Student: What are we starting from, and how does it sit on its target?

Tutor: The binder is a 116-residue nanobody, and the target is a bacterial pyruvate/ketoisovalerate oxidoreductase catalytic domain-containing protein, possibly just one domain of it. Structures and outcomes alike are computed, with nothing measured in a lab.

Student: Here is the target: MRYKLSSSKNAENEGEADIVAALERHEALRGMNAALKNGGALIYYNTVWQPLEVRLKGAEEVSESVISGQCQKRNIREIRVFKPDLEDVRMQNTVLLAKMDKHRLVPEVKTQHYCQAMADLLSGAALEKNLALFEAERL

And the starting nanobody: QVQLVESGGGLVRTGGSLRLSCAASGSSLISSKVKWYRQAPGLQREWIATIGVGGKNDYASSVEGRFTGSRENEETVYLYLNNLEPEDTAVYYCEVIFFSRKESYWGQGTQVTVSS

The predicted pose of the binder on its target:
């Protein structure tokens, strides 16, 4: 998942987002190159997932050093996110959101807004597990 | 070091209303579950309401339609008691459950007395 956040109006102007958020390294590099302004912020979950077919075709893997090198050249704030031993891979989204709250990357979105979004999408035990993870990782 | 204080109890006539509060110090209640219980003299403690995240509230059938929970700020959860009956006379307790700590905390209770 990727976020474009800008104080200026314009879906037509590439490279004006203040923040790009991504769920893995390929999306982080693509979002940074396509939408993120110099001096902006990149937050991403530090994993690589590609179908075997894509890896065989491309023979390329986006490394942490490729991303860091680009961030350094463009004066972009890089925030890597990773938590080992998650019970469910889909909980990576929750860890990413928790770190976005921790760093207050989107000032208009408060802790309660992240919690409400999870409550809108999840219920029962799944909601409780994700709220626990969010609370732990945003501190 | 989390401490909970229930308040808002008192003496009220049948048909009256009260607002109970469960206030936390030392922690926010934003991402917690808050449960309300009551205990009448000589009876077992009875669950009456759960105030969940995102307005996901549940009520015991004995109070549904008359009692309403609300989250109005980060440190306090309220329980509005309407159309009170003598059978609602009890000490009311809140339990706060913090999901990340797998712990719960209790207040000391607030007395509600409903007179004829």
């Amino acid at each position: 998942m990727r976020y474009k956040l800008s104080s200026s109006k314009n879906a037509e102007n590439e490279g004006e987002a203040d923040i790009v958020a991504a769920l893995e390294r390929h999306e982080a590099l693509r979002g940074m190159n396509a939408a993120l302004k110099n001096g902006g912020a990149l937050i991403y979950y530090n994993t690589v997932w590609q179908p075997l077919e894509v890896r065989l075709k491309g023979a390329e893997e986006v490394s942490e050093s490729v991303i860091s090198g680009q961030c350094q050249k463009r004066n972009i704030r890089e925030i890597r996110v990773f938590k080992p031993d998650l019970e469910d891979v889909r909980m990576q989204n929750t860890v990413l959101l928790a770190k976005m709250d921790k760093h207050r990357l989107v000032p208009e979105v408060k802790t309660q807004h992240y919690c409400q979004a999870m409550a809108d999408l999840l219920s029962g035990a799944a909601l409780e597990k994700n709220l626990a993870l969010f609370e732990a990782e945003r501190l | 070091q989390v401490q909970l204080v229930e308040s808002g109890g008192g003496l009220v006539r049948t048909g009256g209303s009260l607002r109970l509060s469960c206030a936390a110090s030392g922690s926010s209640l934003i991402s917690s579950k808050v449960k309300w219980y009551r205990q009448a003299p000589g009876l077992q403690r009875e669950w009456i309401a759960t105030i969940g995240v995102g307005g996901k509230n549940d009520y015991a059938s004995s109070v549904e339609g008359r009692f309403t929970g609300s989250r109005e700020n980060e440190e306090t959860v309220y329980l509005y008691l309407n159309n009170l009956e003598p059978e609602d006379t009890a000490v009311y307790y809140c339990e706060v459950i913090f999901f990340s700590r797998k712990e719960s905390y209790w207040g000391q209770g607030t007395q509600v007395t409903v007179s004829s």

Tutor: Numbering is sequential along each chain, with no antibody scheme. All three CDR loops meet a largely helical patch. In CDR1, Ile30 rests against the target's Thr111 and Gln112, Ser31 hydrogen-bonds to Glu135, and Lys33 forms a salt bridge with Glu128. Val53 and Lys56 make the main CDR2 contacts, and Phe99 and Ser100 those of CDR3.

Student: The binder's Val53 sits against the target's Cys115 and Leu131. Does V53I weaken or strengthen the grip?

Tutor: It is predicted to weaken it, and the binder has no reliable placement. Isoleucine adds just one carbon, so this hydrophobic spot may have little spare room.

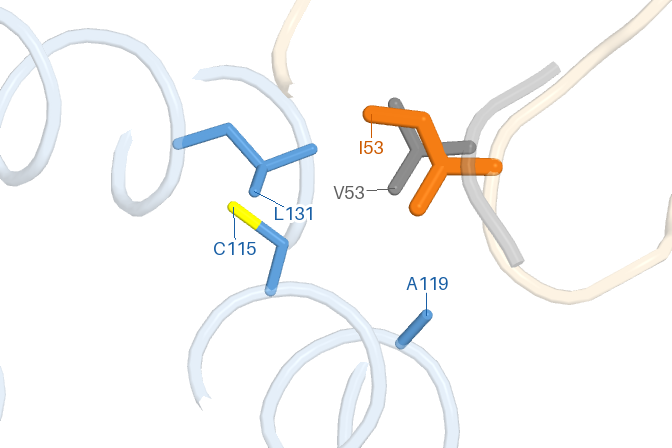
V53I beside Cys115, Ala119 and Leu131, with the old side chain gray, the new one orange and target residues blue. Dashes in these pictures mark polar contacts in a single prediction; the text counts only contacts that most of the models share.

Student: The binder's Gly54 grazes Gln116 and Ala119, while its Ser100 touches Ala132 and hydrogen-bonds to Glu135. Good or bad for binding: V53T/G54K/S100E?

Tutor: Bad, by prediction, with no trustworthy pose. Glu100 might repel the target's Glu135, and Thr53 brings a hydroxyl to a greasy spot, but their effects cannot be separated.

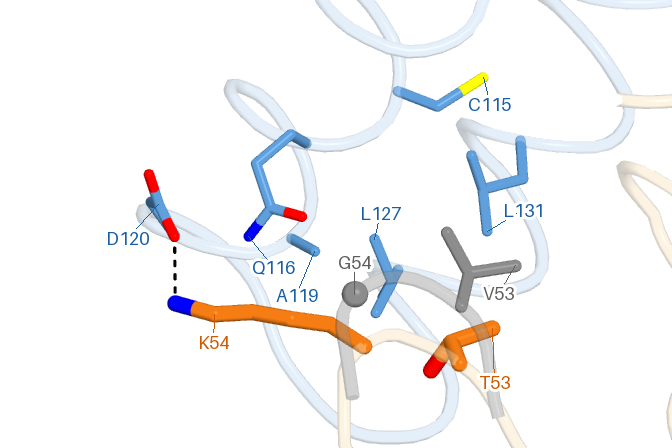
V53T and G54K, with target residues including Cys115, Gln116, Ala119 and Leu131.

Student: Is G54T alone, at that light contact with Gln116 and Ala119, an upgrade?

Tutor: No, a predicted downgrade, and the pose becomes uncertain. A branched side chain may crowd the target helix.

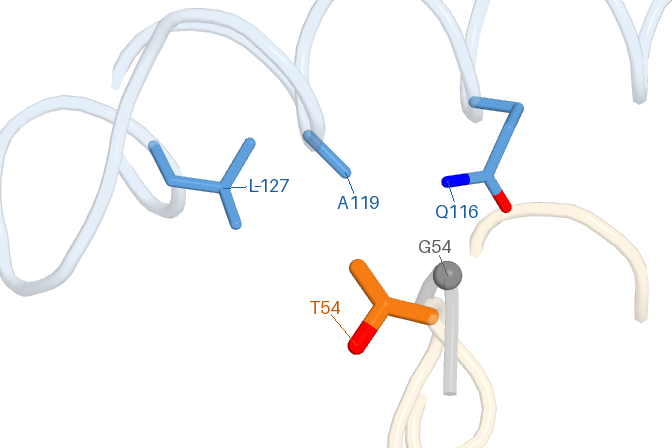
G54T near the target's Gln116, Ala119 and Leu127.

Student: Does the smaller G54S at the same spot loosen or tighten the hold?

Tutor: The modelled hold loosens, again without a dependable pose. Perhaps no side chain fits, or CDR2 needs a backbone bend that only glycine makes easily.

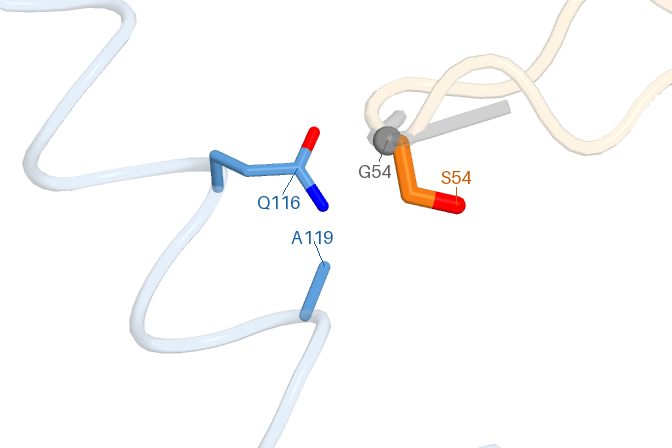
G54S beside the target's Gln116 and Ala119.

Student: The binder's Lys56 lies against Ala119 and Leu127 and hydrogen-bonds to the backbone of Ala119 and Leu122. Is K56T good or bad?

Tutor: It is computed to be bad, leaving the docking unclear. Threonine is probably too short to reach those backbone atoms.

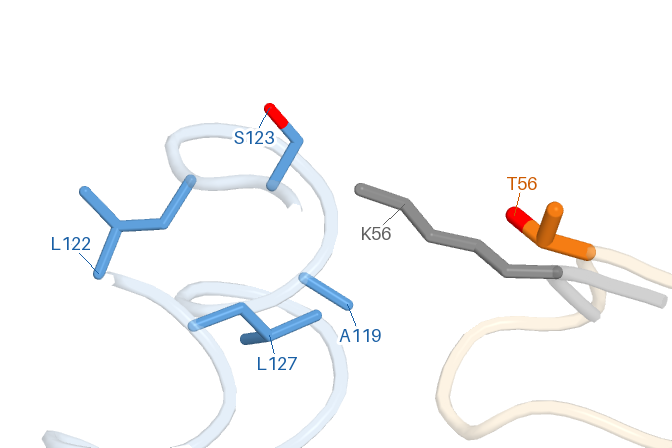
K56T with the target's Ala119, Leu122, Ser123 and Leu127.

Student: V53I/K56V/S100T alters the contacts with Leu131, Ala119 and Glu135 together. An upgrade?

Tutor: No, an expected downgrade, with no convincing placement. V53I already does harm alone, and valine cannot make lysine's side-chain hydrogen bonds. Thr100's share is unknown.

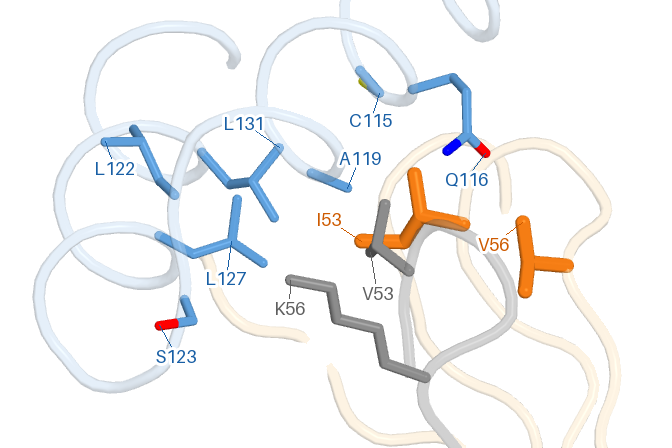
V53I and K56V among target residues including Cys115, Ala119, Leu122 and Leu131.

Student: The binder's Ile30 meets Thr111 and Gln112, and its Phe99 covers Glu128, Leu131 and Ala132. Does I30T/F99V/S100T strengthen or weaken binding?

Tutor: It weakens predicted binding, and no pose is credible. Shrinking two hydrophobic side chains plausibly buries less surface, though no single mutation can be blamed.

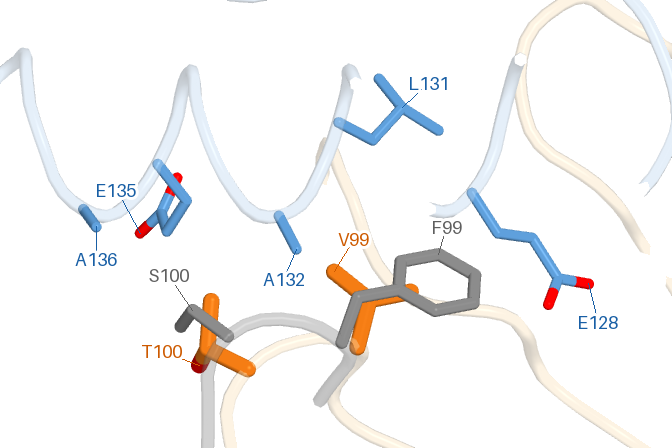
F99V and S100T against the target's Glu128, Leu131, Ala132, Glu135 and Ala136.

Student: Glu103 in CDR3 has no lasting contact with the target. Good or bad: E103R?

Tutor: Neither, as predicted binding is about the same. Arg103 also stays off the target, which likely explains why reversing the charge matters so little. The binder's Gly54 gains a backbone hydrogen bond to Gln116, but the starting design remains the running best.

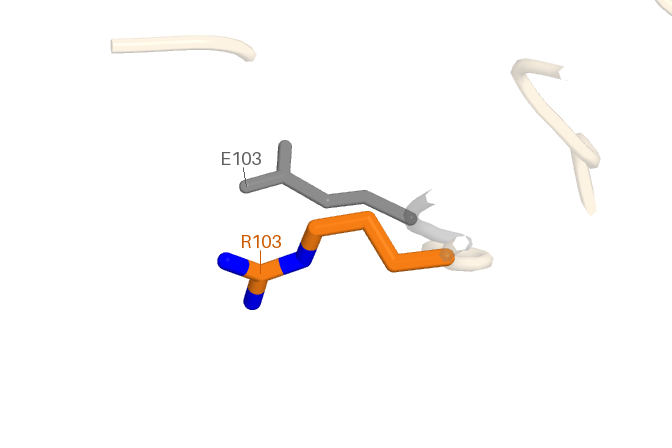
E103R, with no target residue close enough to draw.

Student: S31R/V53T/G54F replaces the serine bonded to Glu135 and the two CDR2 residues by Cys115 and Gln116. Is it an upgrade?

Tutor: No, the prediction is a downgrade, with an unresolved pose. Arginine could in principle pair with Glu135, but if serine is too much at position 54, phenylalanine probably is too.

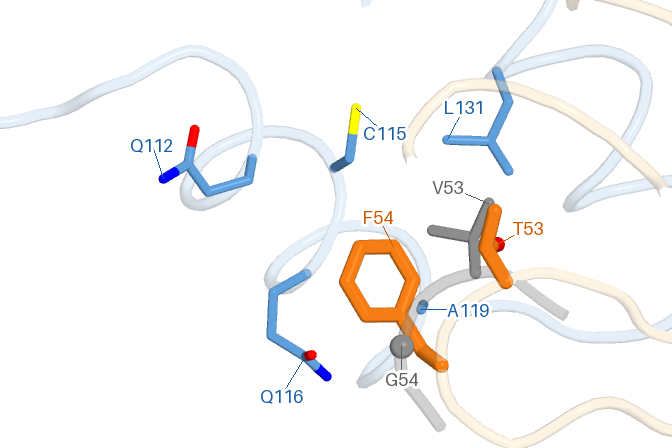
G54F and V53T near the target's Gln112, Cys115, Gln116, Ala119 and Leu131.

Student: S31P/F99Y/S100Y replaces both serines that bond to Glu135, plus the phenylalanine over Leu131. Weaker grip or stronger?

Tutor: Stronger, by prediction, and this becomes the running best. Pro31 nestles against the target's Cys115, Leu131 and Glu135. Tyr99 keeps the phenylalanine's contacts, Tyr100 extends to Ala136, and both tyrosines hydrogen-bond to Glu135 through their backbones. Elsewhere, the binder's Arg101 gains a salt bridge with Glu135, and its framework Glu74 bonds to the backbone of Thr111. Broader packing and a better-held Glu135 probably help, but the gain belongs to the three mutations jointly.

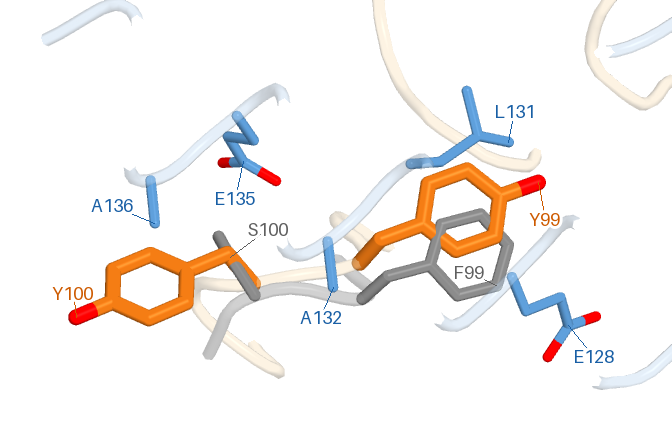
F99Y and S100Y with the target's Glu128, Leu131, Ala132, Glu135 and Ala136.

Student: In this running best, the binder's Lys102 makes no consistent target contact. Is K102P good or bad?

Tutor: Very bad in the prediction, which no longer settles on a pose. Contacts don't explain it. Proline restricts the backbone and may distort the neighboring CDR3 residues that hold Glu135.

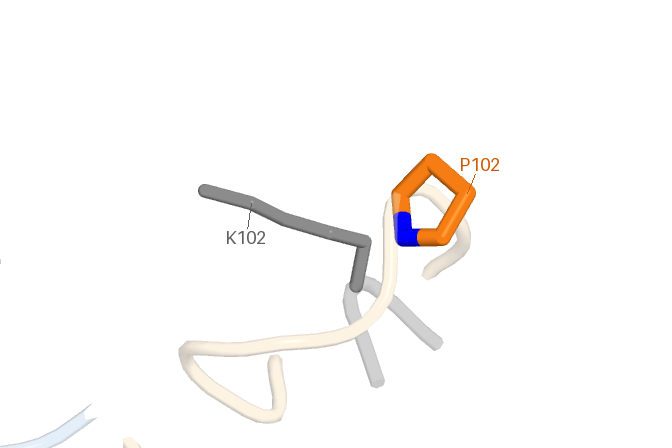
K102P, with no target residue near enough to show.

Student: The binder's Tyr99 covers Glu128, Leu131 and Ala132, and its backbone bonds to Glu135. Is going back with Y99F an upgrade?

Tutor: No, a large predicted downgrade, without a reliable pose. The hydroxyl seems to matter in this design, but the contacts don't show why: that hydrogen bond uses the backbone, and the starting design docks with phenylalanine here.

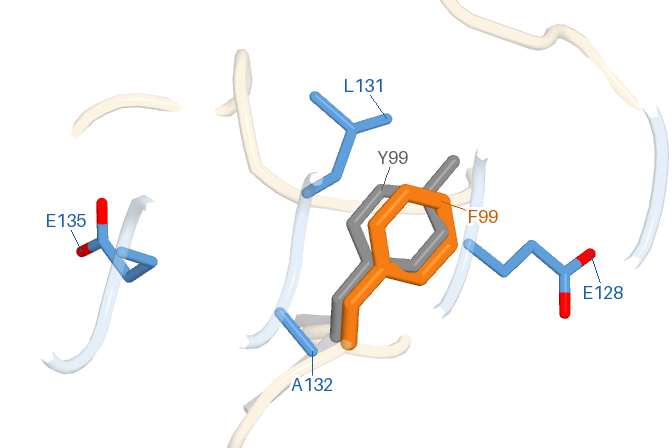
Y99F beside the target's Glu128, Leu131, Ala132 and Glu135.

Student: The binder's Arg101 has that salt bridge with Glu135. Does R101E strengthen or weaken the hold?

Tutor: It greatly weakens the modelled hold, and the placement is in doubt. An attraction probably turns into repulsion between two carboxylates.

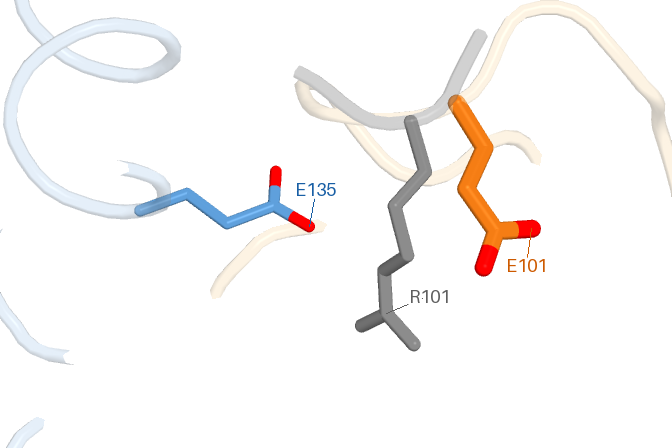
R101E, laid onto the earlier design's pose, with the target's Glu135.

Student: V53R/G54Q/Y100S changes the CDR2 pair by Cys115 and Gln116, and the tyrosine lying on Ala132, Glu135 and Ala136. Good or bad?

Tutor: Predicted to be very bad, with no clear docking. A buried charge at 53, crowding at 54 and a missing ring at 100 could each contribute.

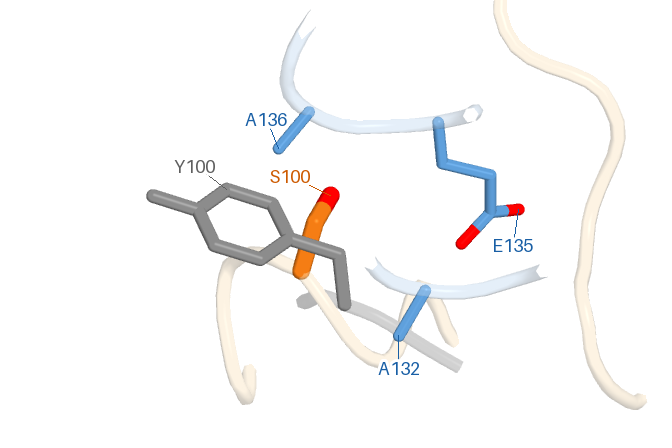
Y100S with the target's Ala132, Glu135 and Ala136.

Student: The binder's Pro31 and Val53 both touch Cys115 and Leu131, and its Tyr100 reaches Ala136. Is P31A/V53A/Y100M an upgrade?

Tutor: No, a steep computed downgrade, lacking a believable pose. Two alanines may leave the hydrophobic patch underfilled, and methionine has no flat ring, but none is tested alone.

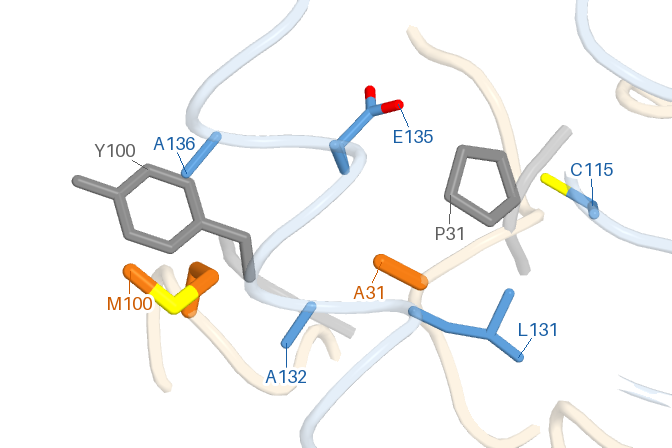
Y100M and P31A with the target's Cys115, Leu131, Ala132, Glu135 and Ala136.

Student: In the running best, the binder's Ile30 touches Thr111, Gln112 and Cys115. Does I30Y weaken or strengthen the grip?

Tutor: It strengthens the predicted grip greatly and is carried forward. Tyr30 touches the same three residues, perhaps covering them more fully. The binder's Glu74 gains contact with Lys110 and hydrogen bonds with Gln112, while its Lys56 loses its packing against Ala119 and Leu127. That suggests a small shift toward the Thr111 end of the site.

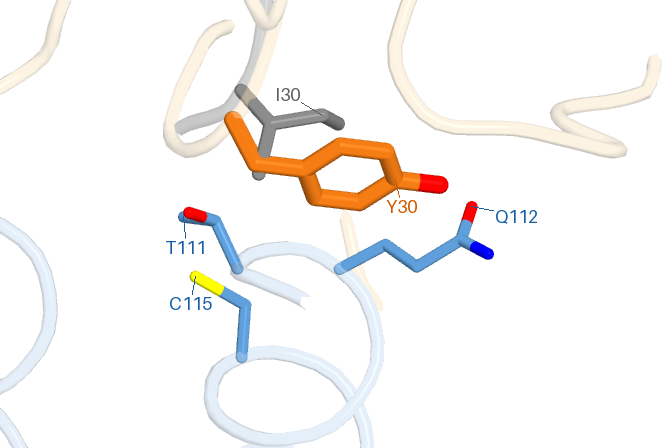
I30Y against the target's Thr111, Gln112 and Cys115.

Student: Which design is best overall?

Tutor: The one with I30Y/S31P/F99Y/S100Y. Its predicted binding is far better than the start's, though confidence in the interface is only moderate.

Its sequence is: QVQLVESGGGLVRTGGSLRLSCAASGSSLYPSKVKWYRQAPGLQREWIATIGVGGKNDYASSVEGRFTGSRENEETVYLYLNNLEPEDTAVYYCEVIFYYRKESYWGQGTQVTVSS

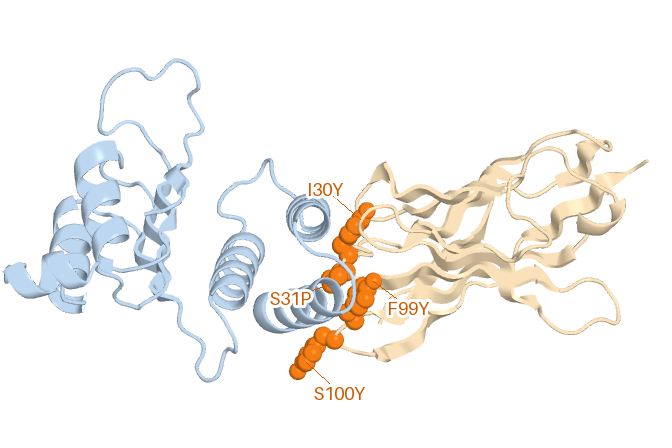
The whole final complex, with the target pale blue, the binder pale orange and the side chains that differ from the start as orange spheres.

Student: So what does this target want from a binder?

Tutor: The predictions favor rings laid along its helices: Tyr30 over Thr111, Gln112 and Cys115, Tyr99 over Glu128, Leu131 and Ala132, and Tyr100 reaching Ala136 and Leu139. The evidence is direct for positions 30 and 99, while Tyr100 only ever changes alongside other residues. Compact, nonpolar Pro31 and Val53 cover the target's Cys115 and Leu131.

The favored design also answers the target's acids. The binder's Lys33 pairs with Glu128, and its Arg101 with Glu135, which also takes backbone hydrogen bonds from positions 99 to 101. Framework Glu74 secures the other end at Thr111 and Gln112.

On the binder, the predictions argue against extra bulk at 53, replacing Gly54, losing the hydroxyl at 99, an acid at 101 and proline at 102. Shortening Lys56 looks costly in the starting design, though its role seems smaller in the final one.